A glutamine sits among the leucines and valines of a target strand, offering hydrogen bonds from both its backbone and its side chain. The target is a beta-lactamase-related domain-containing protein from Mycobacteriaceae, and the binder is a nanobody.

Target sequence: MPGDPTATVWASTFVPAKSPIPGYGQDGYSVAWVDTPDGRLQVLVLGPRPEPGTVGRVVEKTLGDIATVVFEGDPT

Starting nanobody: QVQLQESGGGLEQAGDSLRLSCAASGLTYKIKYEGWFRQAPGKEREFVAYIDTRGGSTYYTNSVKGRFTISRDNAKNTVYLQMNSLKPEDTAVYYCARSLNERPGGFPVLFNYWGQGTQVTVSS

Residues are numbered sequentially along each chain, without an antibody numbering scheme. That glutamine is the target's Q42, and the nanobody's CDR3 loop starts out lying across it, reaching target P20, I21 and the stretch from D65 to V69. CDR1 meets target M1 and D38. Every structure and outcome here comes from computer prediction, and none was measured at the bench.

Q: The starting design is the current lead, and its L100, in CDR3, rests against target V69. What does the substitution L100Q do?

A: It gives a far poorer predicted binder, which cannot be placed reliably on the target. Leucine against valine is a hydrophobic pairing, and a polar amide probably pays too much to shed its water there. L100 stays.

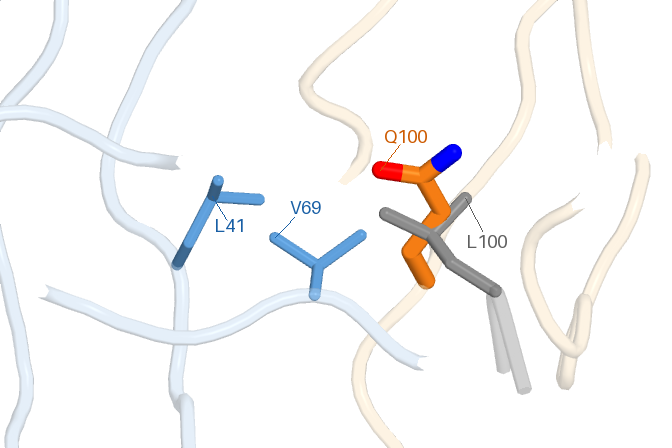
L100Q beside target L41 and V69, with the old side chain gray, the new one orange and target residues blue. Here and below, any dashes link polar atoms that lie close in one sampled model; some don't hold up in repeat predictions, and the text doesn't count them.

Q: Binder F111, also in CDR3, only grazes target Q42. How does F111W fare?

A: It outperforms the starting design in silico and becomes the current lead. Tryptophan also just grazes Q42, so the contacts do not explain the gain. The larger ring may help support the loop itself.

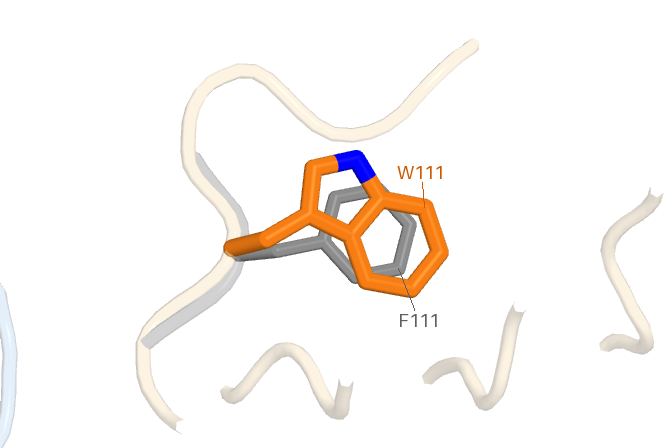
F111W, with no target residue near enough to draw.

Q: Next door, binder L110 lies against target Q42, V43 and L44. What follows from L110N?

A: This step underperforms badly in silico and is dropped. No dependable pose emerges. Asparagine is close to leucine in size but polar, which likely suits the target's valine and leucine poorly.

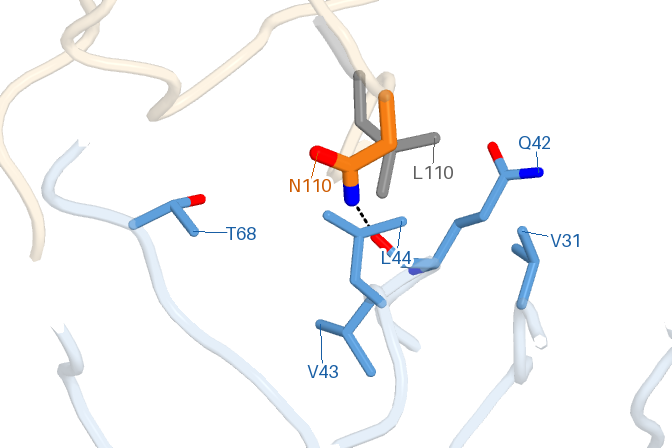
L110N with target V31, Q42, V43, L44 and T68.

Q: Suppose the same leucine, on the same three target residues, becomes aromatic. What about L110Y?

A: The result is again a far poorer predicted binder with no trustworthy placement. Together, the two substitutions suggest that both shape and hydrophobicity matter, with tyrosine perhaps too long and flat for the space. The lead keeps L110.

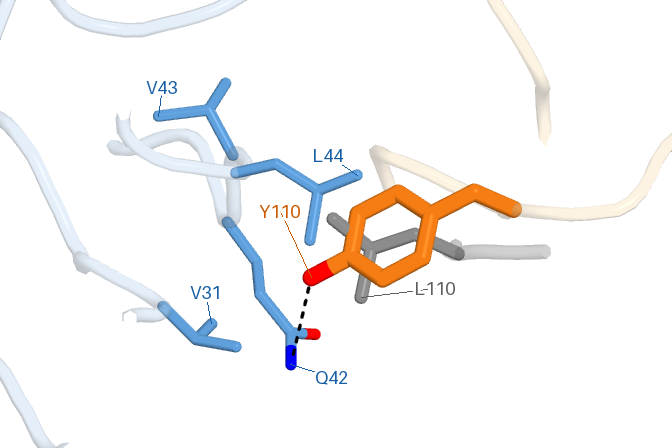
L110Y with target V31, Q42, V43 and L44.

Q: In the current lead, the binder's Y29, in CDR1, leans on target V69. Where does Y29S take the design?

A: It underperforms in silico by a wide margin, and its position on the target becomes uncertain. Serine probably cannot replace the ring's packing, whether against the target or within the nanobody. Tyrosine is retained.

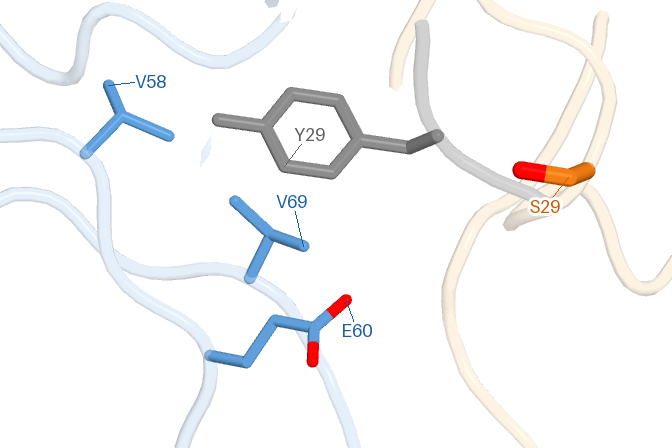
Y29S, laid onto the earlier design's pose, with target V58, E60 and V69.

Q: Binder N112, in CDR3, hydrogen-bonds to the backbone of target Q42 through both its own backbone and its side chain. What happens with N112S?

A: The variant is a poorer predicted binder and is set aside. Serine keeps both kinds of bond, while binder R103 gains contact with target P20, and binder V109 with target P20 and L44. These contacts leave the decline unexplained.

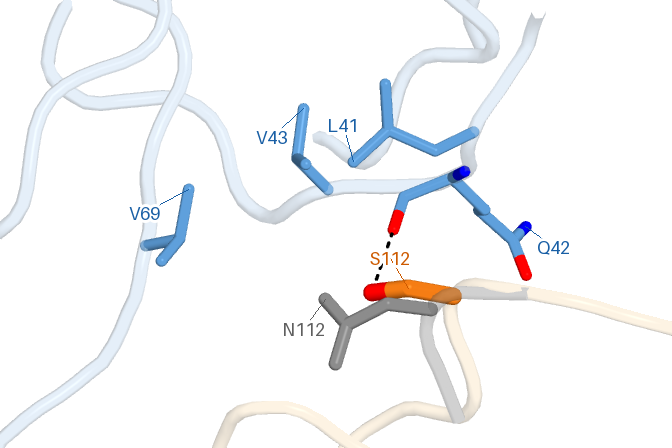
N112S with target L41, Q42, V43 and V69.

Q: Binder E102, in CDR3, sits against target A67, and their backbones share a hydrogen bond. How does E102Y compare?

A: It performs about the same in silico, so E102 remains. Tyrosine merely brushes target D65, I66 and A67, and the backbone bond is gone. That bond therefore seems dispensable.

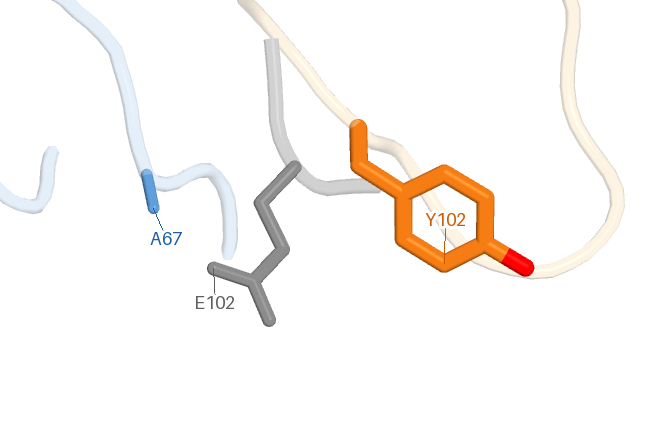
E102Y beside target A67.

Q: Binder F107, in CDR3, has no consistent contact with the target. What comes of F107H?

A: This is a far better predicted binder and becomes the current lead, carrying F111W along. The nanobody shifts, and its H107 and V109 settle against target P20. Binder N101 now hydrogen-bonds to the backbone of target V69, and the backbone of binder P108 bonds to target Q42. In exchange, binder Y29 leaves target V69 and binder E102 leaves target A67.

Rings often stack well on proline, but phenylalanine has a ring too. Histidine's smaller size or polarity may be what lets the loop adopt this arrangement.

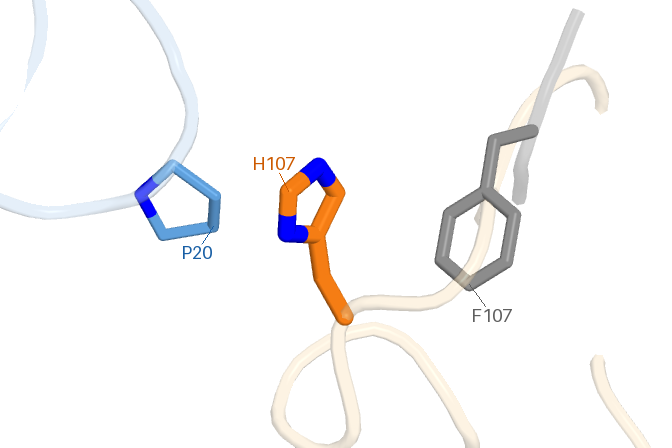
F107H beside target P20, with the old binder laid onto the new pose.

Q: With binder H107 resting on target P20, what is the effect of H107Q?

A: The design heavily underperforms the current lead in silico, and histidine stays. Glutamine finds no lasting partner, and the pose moves. Some contacts form elsewhere, but the bonds from binder N101 to target V69 and binder P108 to target Q42 disappear. Polarity alone appears insufficient, since of the three residues tried, only the compact polar ring holds P20.

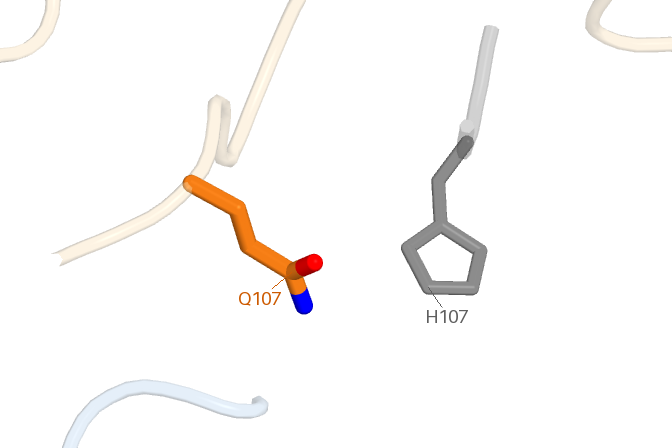
H107Q, with the old binder laid onto the new pose and no target residue near enough to draw.

Q: Binder R103, in CDR3, makes only glancing contact with target D65 and I66. What does R103G bring?

A: A far poorer predicted binder results, and it is discarded. Glycine still skims I66, but the nanobody shifts. Its Y29 moves onto target E60 and V69, its H107 leaves target P20, and the same N101 and P108 bonds are lost. Glycine's flexibility may unsettle the loop, so light contact need not mean a side chain is expendable.

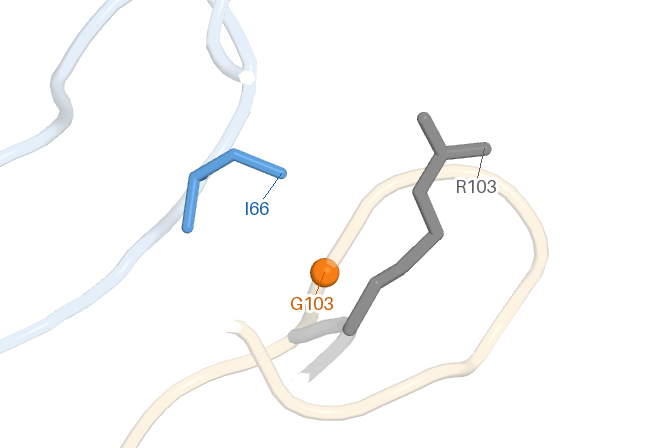
R103G beside target I66, with the old binder laid onto the new pose.

Q: Binder N101, in CDR3, touches target T68 and bonds to the backbone of target V69. How does N101F turn out?

A: In silico it underperforms severely, and N101 is kept. The ring does pack against target L44, I66 and T68, but it cannot make the hydrogen bond. As the pose shifts, binder H107 loses target P20 and binder P108 loses target Q42. The added hydrophobic contact apparently cannot pay for the arrangement it displaces.

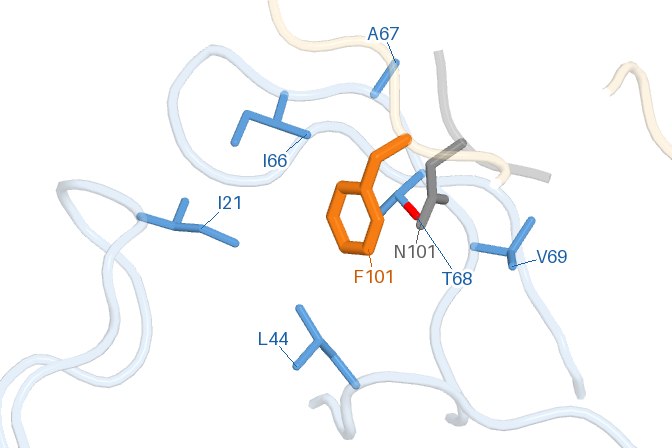
N101F with target I21, L44, I66, A67, T68 and V69.

Q: In the current lead, binder N112 touches target L41 as well as bonding to the backbone of target Q42. What does one more methylene do, in N112Q?

A: It makes a much poorer predicted binder, with no reliable pose, and is not adopted. The amide chemistry is unchanged, so length is the likely problem where the two backbones run close together.

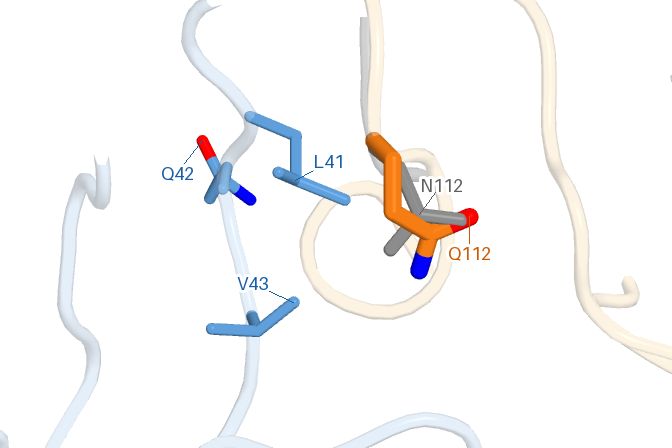
N112Q, laid onto the earlier design's pose, with target L41, Q42 and V43.

Q: Starting from those same contacts with target L41 and Q42, how does N112S fare now that the binder carries H107?

A: This time it is a comparable predicted binder, and the lead keeps asparagine. Serine retains only the backbone-to-backbone bond with Q42. New bonds from the backbones of binder E102 and V109, to target A67 and Q42 respectively, may compensate. The cost of a substitution can depend on the design around it.

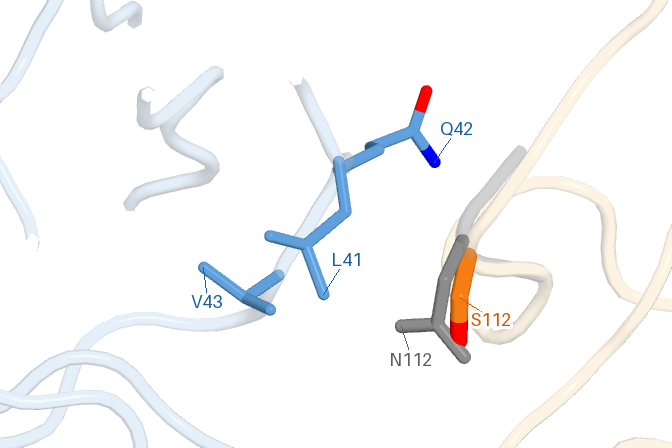
N112S with target L41, Q42 and V43.

Q: Over in CDR1, binder L27 lightly brushes target D38. What about L27A?

A: The variant runs about level with the current lead in silico and is not carried forward. Alanine makes no regular contact with the target, which suggests that the leucine's touch contributes little.

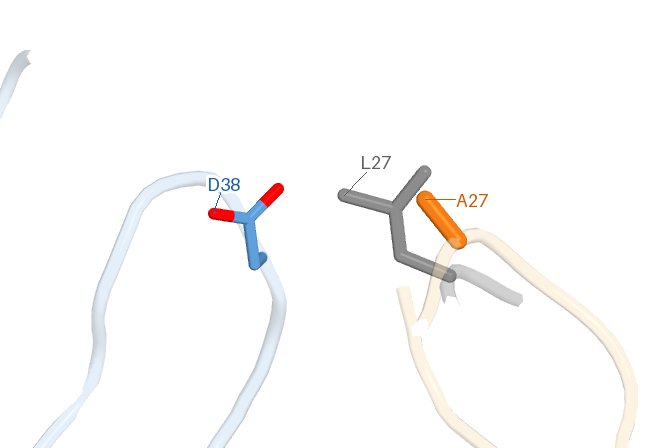
L27A beside target D38.

Q: Binder R103 still just skims target D65 and I66. What happens with R103Y?

A: This step outperforms the current lead in silico and takes its place. Tyrosine packs against I66, and a broad ring plausibly covers that hydrophobic side chain better than flexible, charged arginine does. Glycine, with no side chain, has nothing to cover it with.

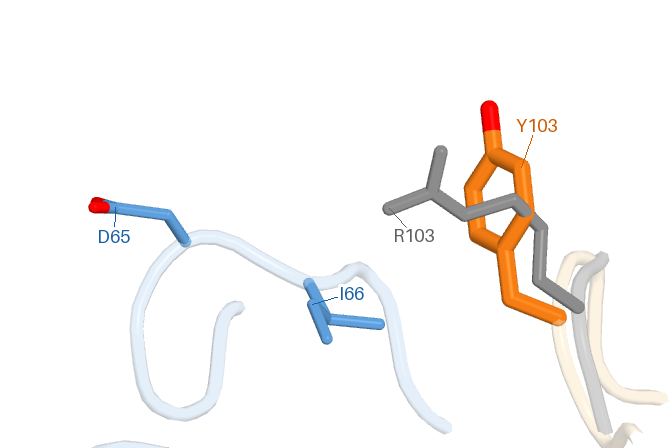
R103Y with target D65 and I66.

Q: The binder's Y29 now rests on target P2. What does removing its hydroxyl, in Y29F, do?

A: It yields a similar predicted binder, so tyrosine stays. Phenylalanine lies against target M1 instead. Set beside the serine result in an earlier lead, this suggests that the ring matters more than the hydroxyl or any particular partner.

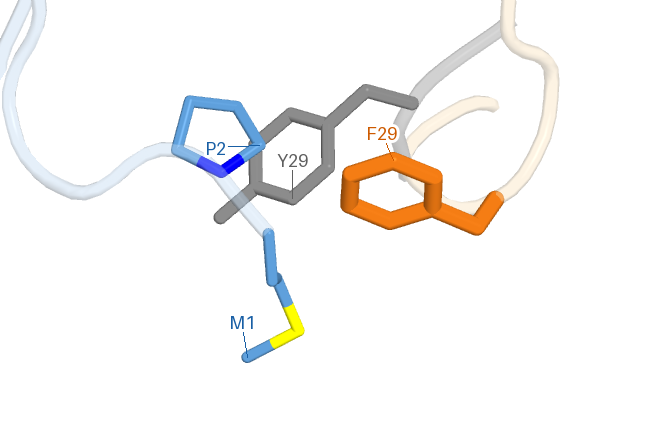
Y29F with target M1 and P2, the old binder laid onto the new pose.

The best design overall carries F111W, F107H and R103Y, all in CDR3. It is a far better predicted binder than the start, and its interface is modelled with confidence.

Final sequence: QVQLQESGGGLEQAGDSLRLSCAASGLTYKIKYEGWFRQAPGKEREFVAYIDTRGGSTYYTNSVKGRFTISRDNAKNTVYLQMNSLKPEDTAVYYCARSLNEYPGGHPVLWNYWGQGTQVTVSS

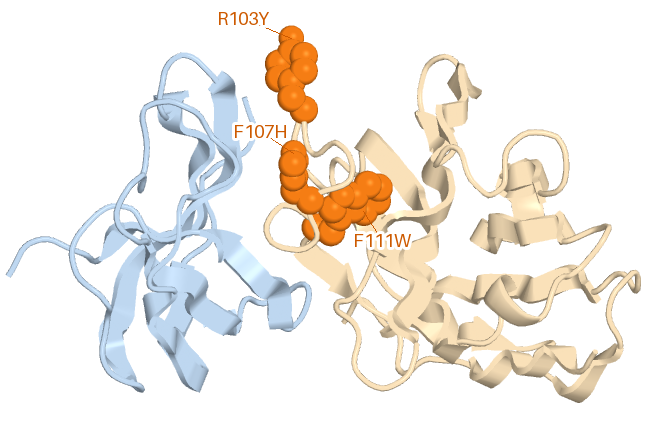
The whole final complex, with the target pale blue, the binder pale orange and the side chains that differ from the start as orange spheres.

What, then, does this target want? The predictions favor a CDR3 that hydrogen-bonds to target Q42 and covers the hydrophobic residues around it. The backbones of binder P108, W111 and N112 all bond to that glutamine. Short polar side chains suit the places where target backbone is available, with binder N112 reaching Q42 and binder N101 reaching V69.

Around those bonds, the favored packing puts binder L100 on target V69, and binder V109 and L110 on target P20 and L44. Histidine is preferred at binder position 107, against target P20, and tyrosine at 103, against target I66. Tryptophan at binder position 111 and an aromatic ring at 29 are also favored, for less evident reasons, while positions 27 and 102 tolerate the substitutions tried.

On the binder, the predictions argue against polar replacements for L100 or L110, bulky rings at 101 or 110, glutamine at 107 or 112, glycine at 103 and serine at 29. They also discourage adding contacts at the expense of the pose that holds target P20, Q42 and the V69 backbone together.